# Computed substitutions in a minibinder for a sulfur carrier subunit

The target is the molybdopterin synthase sulfur carrier subunit from unclassified Nitrososphaerota; the sequence shown may be one domain of it.

Target sequence: MTLKVRTFAILREIVGKGQMTLELPRQNEGTTVADLRRRILELYPEIPARKIPFGIAVNAKIVDDKSIINDFDEIALLPPISGG

Starting binder design: MTEKEREMFEYLLEEVEKAQGMSEEEAKEKAFKLIKELGEFMDENGSNDLLDKAFIMLVVVKNNAPGFLGYFPADDPKDQLEILIKHLEKVLQ

Here is the predicted structure of the unmutated complex.
Amino acid sequence: MTLKVRTFAILREIVGKGQMTLELPRQNEGTTVADLRRRILELYPEIPARKIPFGIAVNAKIVDDKSIINDFDEIALLPPISGG
Amino acid sequence: MTEKEREMFEYLLEEVEKAQGMSEEEAKEKAFKLIKELGEFMDENGSNDLLDKAFIMLVVVKNNAPGFLGYFPADDPKDQLEILIKHLEKVLQ
């Protein structure tokens, strides 16, 4: 399963780019946002080590960890941004 | 701020001001359109903290998700739009 992932602010700094392609194993019962979150934390251990919170939007919809994701869904990792 | 960035922020402000007169469904549809346009702009021109914040604030408005990671301390969609407008006005000062 292939996902397009947009990063912002501190997450863009940690990932090193504003967009990446992410590969996930397919699940028979469907791949979830929880699977995506787990994979991101595995790839970028600085995120959990620094306790950086972030939400996830799938195709501009803010979702919870139970939501199903599909091939080439557009993912946004939404960290806090200071100011204002 | 580049001239292209200023033009994008001016466009966003104008469109969000129009959304104040719309139904909730129409305002969410406009927010979704603006998210896609801003995303394309960021893909073509790069991003920064101001563009990032505008993108995320639009996502919060589109989803009626007040208080998401501290972006909007307001429950009413009209107040969320007003907060976004004030942010865009400040960016353009």

Every gain, loss or neutral effect below is a computed estimate, as are the structures; none was measured.

## 1. F32Y + D49Y

Both substitutions were in binder helices. F32, in helix 2, packed against A60 of the target, while D49, in helix 3, made only slight contact with A9, R12 and I81. The predicted change in binding for F32Y + D49Y was a large decrease, so the starting design remained the current lead. The model could not place this variant reliably, so its contacts cannot be read and the loss cannot be assigned to either tyrosine.

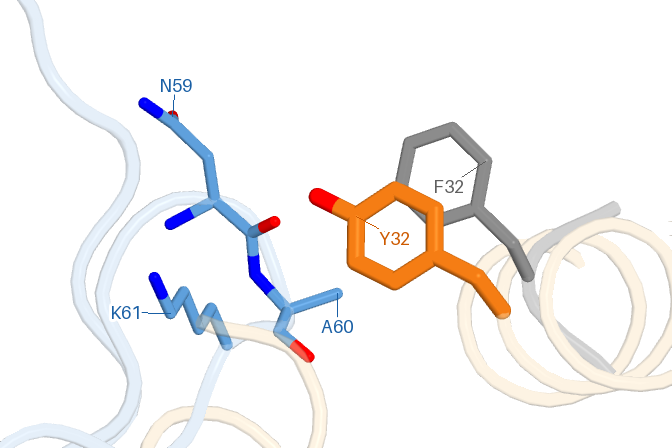
Binder F32Y laid onto the earlier design's pose, with the old side chain in gray, the new one in orange and target residues N59, A60 and K61 in blue. The close-ups each come from a single predicted structure, whose polar contacts are dashed; the text counts only contacts that most of the models share.

## 2. F32Y + V61I

F32Y was paired here with V61I in helix 3, where V61 had no steady contact with the target. The F32Y + V61I variant was predicted to bind about as well as the current lead, which was kept. Y32 still lay against A60, I61 remained without a steady contact, and binder K36 gained a salt bridge with target E74. Tyrosine retains the aromatic ring of phenylalanine, which probably explains why the A60 contact survived.

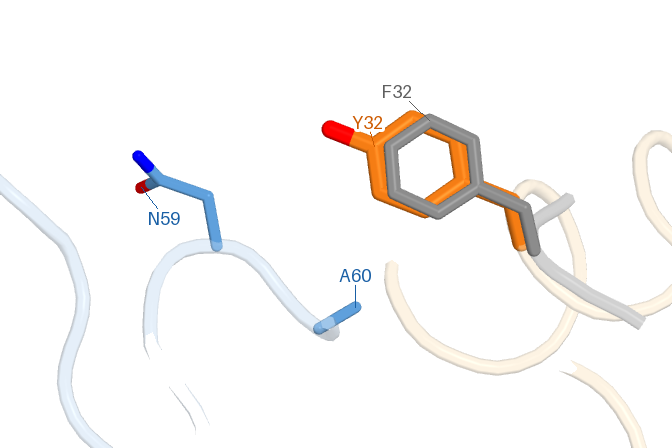
Binder F32Y beside target residues N59 and A60.

## 3. D49Y + E82K

D49Y replaced the aspartate lightly touching A9, R12 and I81. E82K reversed a charge in helix 4, at a position with no steady target contact. The D49Y + E82K variant showed a large loss of predicted affinity, and the current lead stood. No reliable placement was obtained, so the contacts offer no explanation and the two effects remain unseparated.

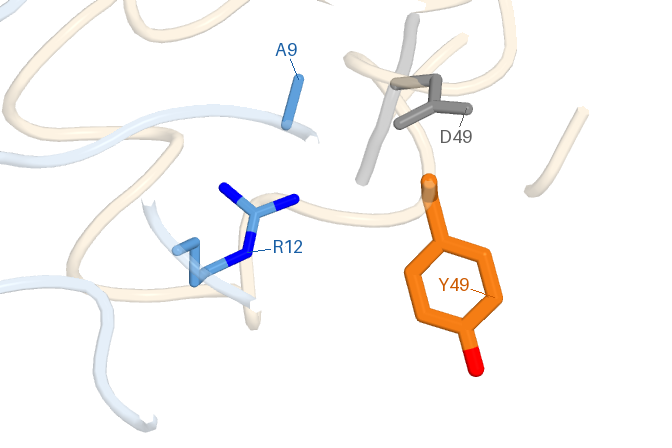
Binder D49Y laid onto the earlier design's pose, near target residues A9 and R12.

## 4. G39D + D52E

G39, in helix 2, lay lightly against R6. D52, in helix 3, packed against F8, formed a side-chain hydrogen bond to the backbone of A9 and made a salt bridge with R12. For G39D + D52E, the predicted change in binding was a large decrease; the current lead was unchanged. D39 gained a salt bridge with R6 but sat near the like-charged E74, and E52 kept all the contacts of D52. Elsewhere, M42 lost its packing against F8, F55 its packing against R6, and Y71 its hydrogen bond to the I81 backbone. Glutamate's extra length may have disturbed these neighbors, but G39D could equally be responsible.

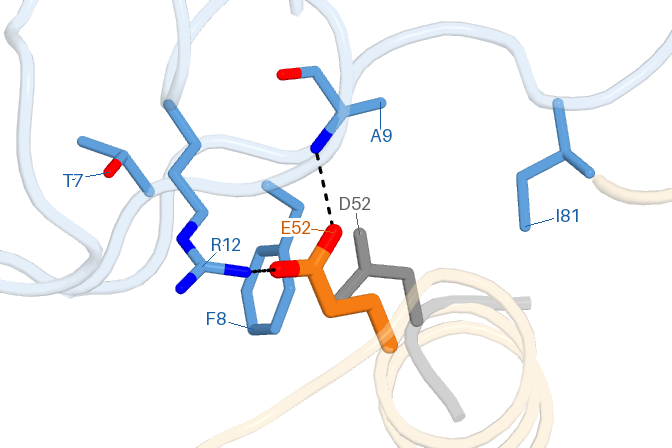
Binder D52E with target residues T7, F8, A9, R12 and I81.

## 5. D52A + Y71K

D52 held the F8, A9 and R12 contacts just described. Y71, in a loop, packed against P80 and I81 and made hydrogen bonds to the backbones of P79 and I81. The D52A + Y71K variant was predicted to bind far worse and was dropped. A52 still met F8 but lost both polar contacts, and K71 only grazed G84. I56 also lost its packing against F8, while D43 gained a salt bridge with K4. Alanine has no charge to pair with R12, a likely contributor to the loss, though Y71K was introduced at the same time.

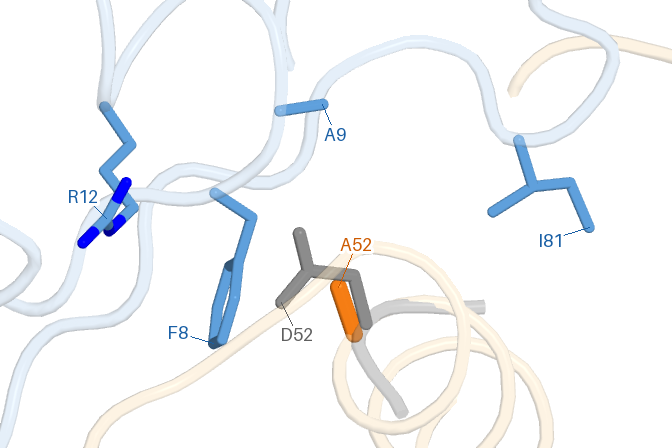
Binder D52A with target residues F8, A9, R12 and I81.

## 6. D43K + F55L

D43, in helix 2, formed a salt bridge with R6 and a hydrogen bond to Q19. F55, in helix 3, packed against R6 and F8. Predicted affinity for D43K + F55L fell sharply, leaving the current lead in place. The variant had no dependable pose from which to read new contacts. A lysine at position 43 would bring positive charge toward R6, which probably counted against it; the share due to F55L is unknown.

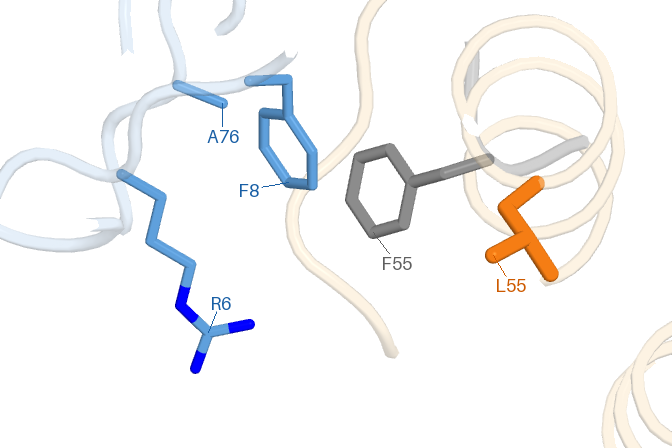
Binder F55L with target residues R6, F8 and A76.

## 7. K62L + L69G

K62, in helix 3, made slight contact with A60 and K61, whereas L69, in a loop, packed against P79 and P80. The predicted change in binding for K62L + L69G was a plain decrease, and the current lead was retained. L62 packed against A60 and D43 gained a salt bridge with K4, but G69 barely reached P80. Glycine has no side chain with which to cover the two prolines, which may account for the loss.

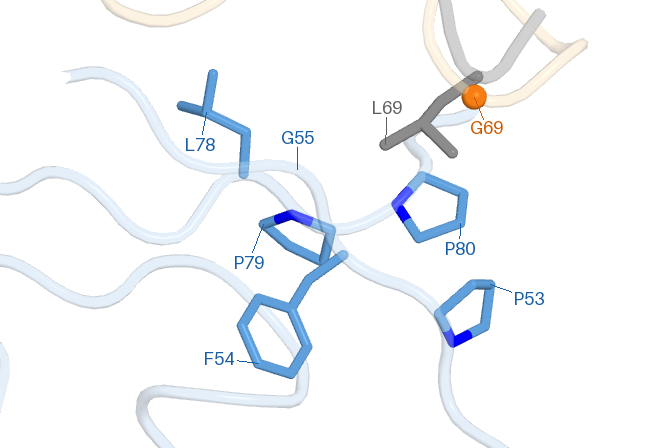
Binder L69G with target residues P53, F54, G55, L78, P79 and P80.

## 8. M42F + D52K

M42, in helix 2, packed against F8, a residue also contacted by D52 along with A9 and R12. The M42F + D52K variant was predicted to bind much worse than the current lead, which did not change. Its placement was too uncertain for contacts to be interpreted. D52K would set a positive side chain toward the positive R12, a plausible source of repulsion, but M42F was not tested separately.

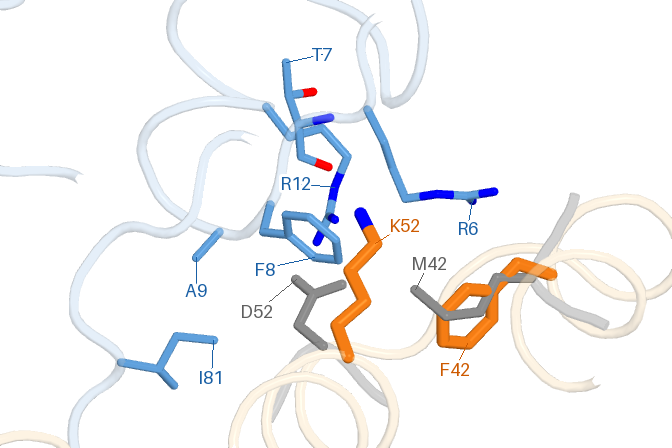
Binder M42F and D52K laid onto the earlier design's pose, with target residues R6, T7, F8, A9, R12 and I81.

## 9. D49A + V59I

D49 touched A9, R12 and I81 only lightly. V59, in helix 3, packed against I62. D49A + V59I brought a large loss of predicted affinity, and the current lead was kept. A49 had no steady contact, while I59 held I62 and added L78. D43 gained a salt bridge with K4 and K62 settled against A60, but L69 lost its packing against P79. With more contacts gained than lost, the visible interface does not explain the size of the decrease.

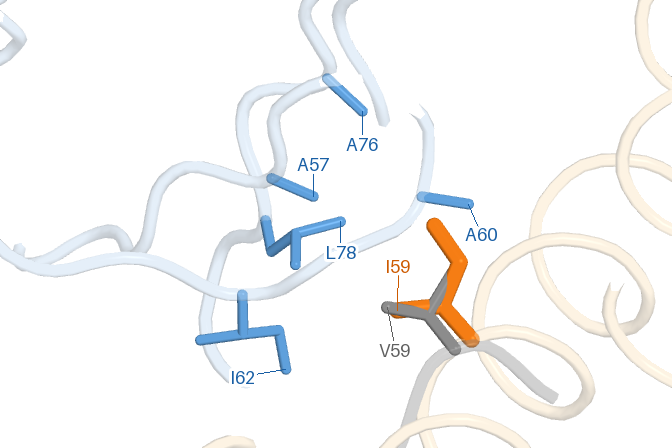
Binder V59I with target residues A57, A60, I62, A76 and L78.

## 10. N48Y + V59T

N48, in the loop before helix 3, made slight contact with R12; V59 packed against I62. For N48Y + V59T, no clear change in binding was predicted, and the current lead stayed as it was. Y48 still touched R12 lightly, T59 kept its contact with I62, and K62 gained packing against A60. Threonine is close to valine in size, which probably let it preserve the I62 contact.

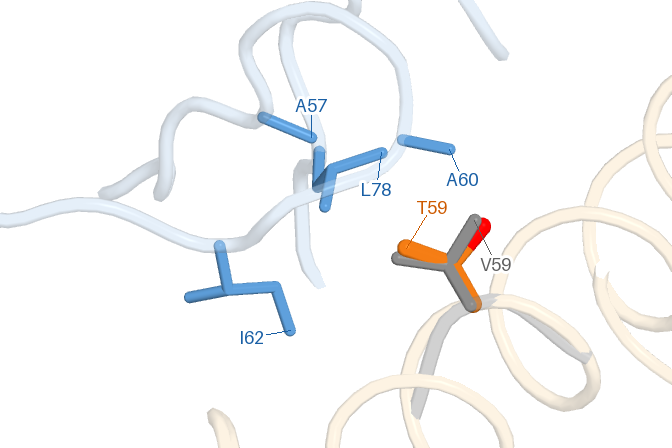
Binder V59T with target residues A57, A60, I62 and L78.

## 11. L69Y + Y71N

L69 packed against P79 and P80. Y71 packed against P80 and I81 and formed hydrogen bonds to the backbones of P79 and I81. The L69Y + Y71N variant was predicted to be neither better nor worse, so it did not replace the current lead. Y69 made only light contacts with G55, L78, P79 and P80; N71 kept its packing against I81 but lost the hydrogen bonds. F68 also lost its packing against I62. With contacts lost and none clearly gained, the interface does not explain the neutral prediction.

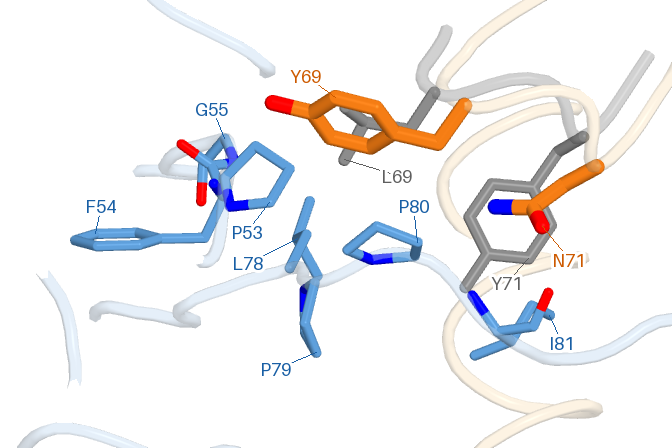
Binder L69Y and Y71N with target residues P53, F54, G55, L78, P79, P80 and I81.

## 12. E3K + A31M

Neither E3, in helix 1, nor A31, in helix 2, had a steady contact with the target. The E3K + A31M variant was predicted to bind better and became the current lead, carrying both substitutions forward. K3 and M31 remained without steady target contacts, but K36 gained a salt bridge with E74 and K62 a hydrogen bond to the A60 backbone. Any predicted benefit was therefore probably indirect, and the contacts do not show which substitution produced it.

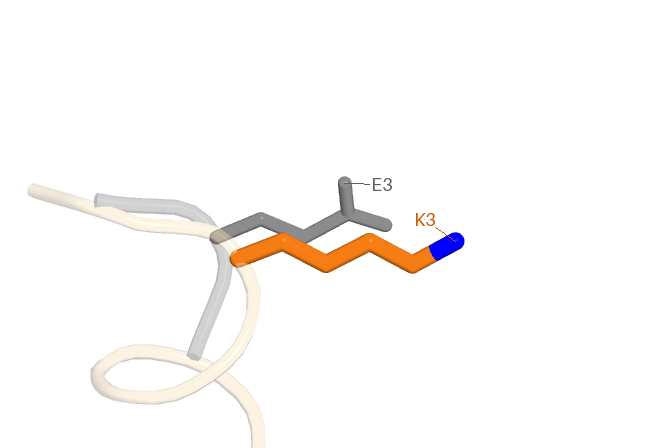
Binder E3K, with no target residue close enough to be drawn.

## 13. D43Y + N48Y

In the new lead, D43 retained its salt bridge with R6 and hydrogen bond to Q19, and N48 its slight contact with R12. The predicted change in binding for D43Y + N48Y was a large decrease; the E3K + A31M design remained the lead. No trustworthy pose was available. Tyrosine is uncharged and cannot replace the aspartate's salt bridge with R6, a likely reason for at least part of the loss.

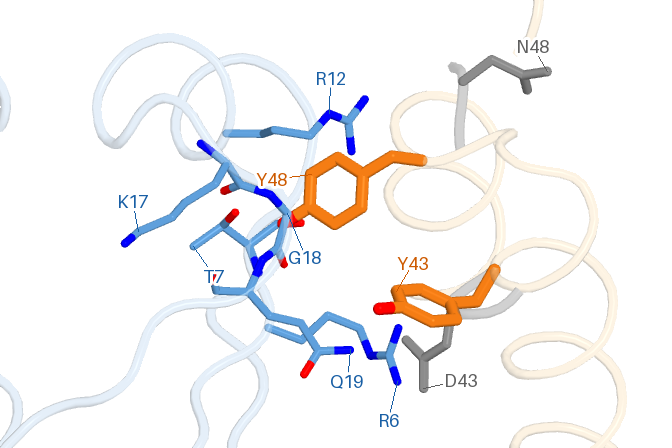
Binder D43Y and N48Y laid onto the earlier design's pose, with target residues R6, T7, R12, K17, G18 and Q19.

## 14. S47G + N48Q

S47 and N48 were neighbors in the loop before helix 3, each only lightly touching R12. Predicted affinity for S47G + N48Q dropped by a large margin, and the current lead was not replaced. The model gave no firm placement. Such slight starting contacts do not explain so large an effect, and the two substitutions cannot be separated.

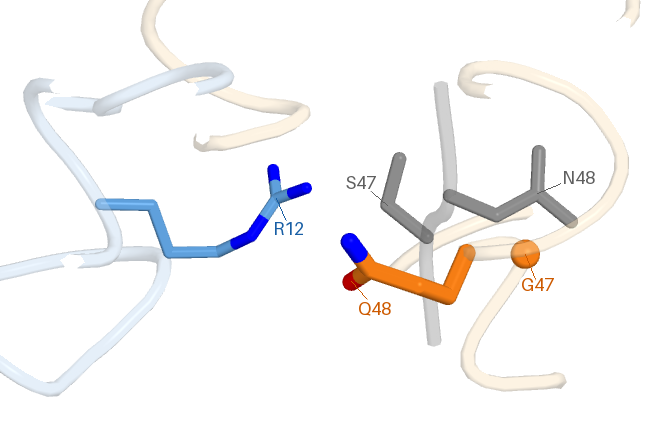
Binder S47G and N48Q laid onto the earlier design's pose, near target residue R12.

## 15. K36N + D52M

K36, in helix 2, held the salt bridge with E74 gained in the current lead. D52 still packed against F8, bonded to the A9 backbone and paired with R12. The K36N + D52M variant was predicted to bind far worse, and the lead was unchanged. Its pose was not reliable enough to reveal new contacts. Both substitutions removed a charge that had been paired with the target, which probably contributed to the loss.

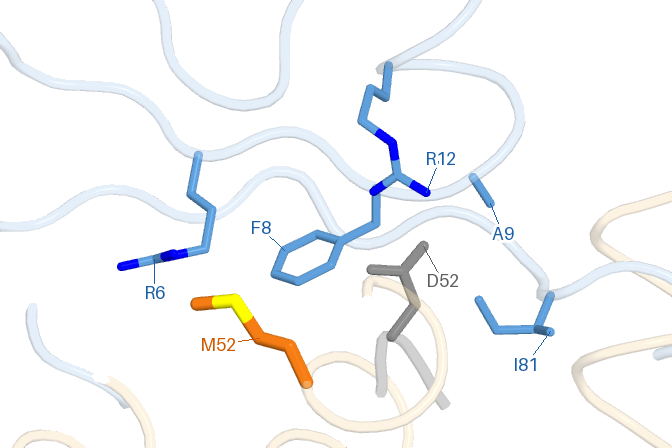
Binder D52M laid onto the earlier design's pose, with target residues R6, F8, A9, R12 and I81.

## 16. E29A + D49Y

E29, in helix 2, had no steady target contact, and D49 now touched only R12, lightly. For E29A + D49Y, an increase in binding was predicted, and both substitutions joined E3K + A31M in a new current lead. Neither A29 nor Y49 made a steady contact with the target, so the contacts do not explain the gain. D49Y had accompanied large predicted losses in designs 1 and 3, so its effect may depend on its partners or on the background.

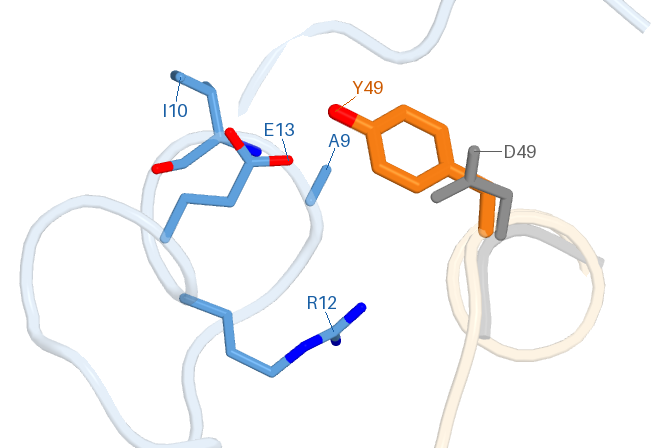
Binder D49Y with target residues A9, I10, R12 and E13.

## 17. I35A + K53Y

I35, in helix 2, packed against A60. K53, in helix 3, packed against I81 and formed a hydrogen bond to the G83 backbone. The I35A + K53Y variant had a much lower predicted affinity and was not carried forward. A35 had no steady contact, and Y53 kept I81 but not the hydrogen bond. F55 lost its packing against R6, and K62 both its contacts with A60. Alanine is probably too small to replace isoleucine against A60, though K53Y may have contributed as well.

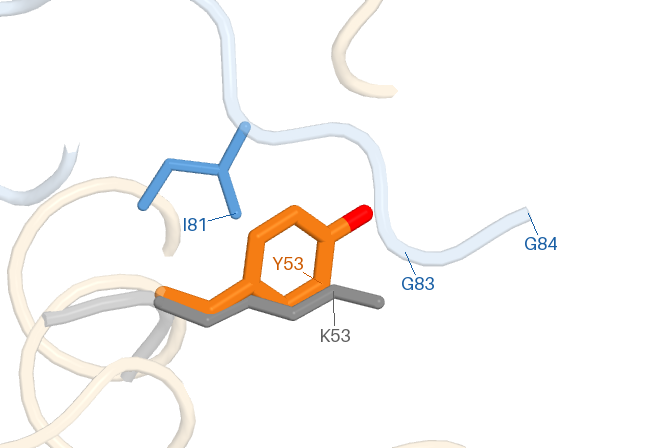
Binder K53Y with target residues I81, G83 and G84.

## 18. F32E + Y71F

F32 packed against A60, and Y71 packed against P80 with a hydrogen bond to the P79 backbone. The predicted change in binding for F32E + Y71F was a plain decrease, so the lead from design 16 was retained. E32 only skimmed N59 and A60; F71 packed against I81 but lost both earlier contacts. A charged glutamate is a poor match for the nonpolar A60, a likely factor, though Y71F may also have contributed.

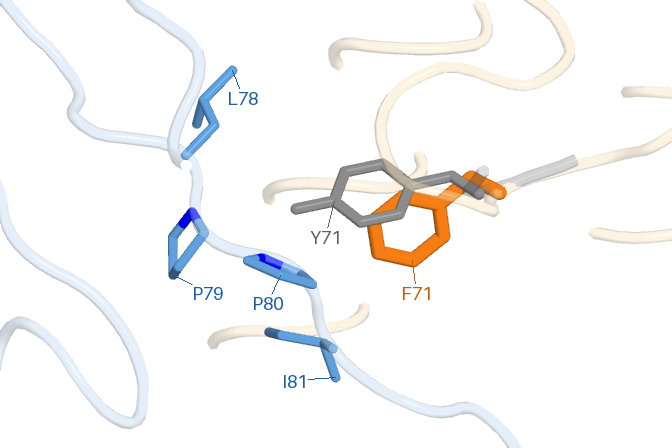
Binder Y71F with target residues L78, P79, P80 and I81.

## Best design and what this target wants

The best design was number 16, carrying E3K, E29A, A31M and D49Y. It was predicted to bind far better than the starting design, with a confidently modelled interface.

Final design: MTKKEREMFEYLLEEVEKAQGMSEEEAKAKMFKLIKELGEFMDENGSNYLLDKAFIMLVVVKNNAPGFLGYFPADDPKDQLEILIKHLEKVLQ

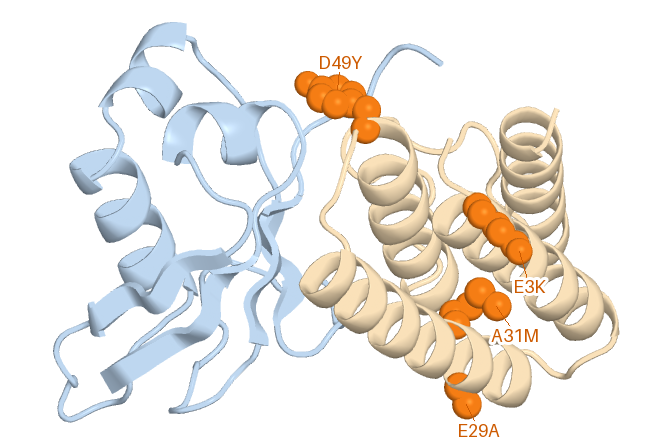
The whole final complex, with the target in pale blue, the binder in pale orange and the side chains that differ from the start as orange spheres.

The predictions favor an acidic side chain at two binder positions facing basic target residues. D52 pairs with R12, and its replacement by glutamate, alanine, lysine or methionine always accompanied a large predicted loss. Aspartate itself looks preferred, although every one of those designs carried a second substitution. D43 faces R6 and K4, and both lysine and tyrosine there came with large predicted losses, again in pairs.

Around A60, the binder appears to need nonpolar bulk: an aromatic residue at position 32, where tyrosine was tolerated and glutamate was not favored, and isoleucine rather than alanine at position 35. At position 59, valine or threonine suits I62; the isoleucine result is clouded by D49A. M42, F55 and I56 supply nonpolar contact with F8, and K53 and N63 add hydrogen bonds to the target backbone. These are best kept, though their individual importance was not isolated.

Near P79 and P80, a side chain with some bulk at position 69 is the safer choice, since glycine accompanied a predicted loss and tyrosine did not. Position 71 is less clear: asparagine was neutral in combination, while lysine and phenylalanine appeared in designs that were predicted to be worse. Positions 47 and 48 also call for caution, despite their slight contacts.

Both predicted improvements came from pairs whose new side chains made no steady target contact. Positions away from the interface therefore merit testing, but D49Y shows that a substitution's predicted value can change with its company.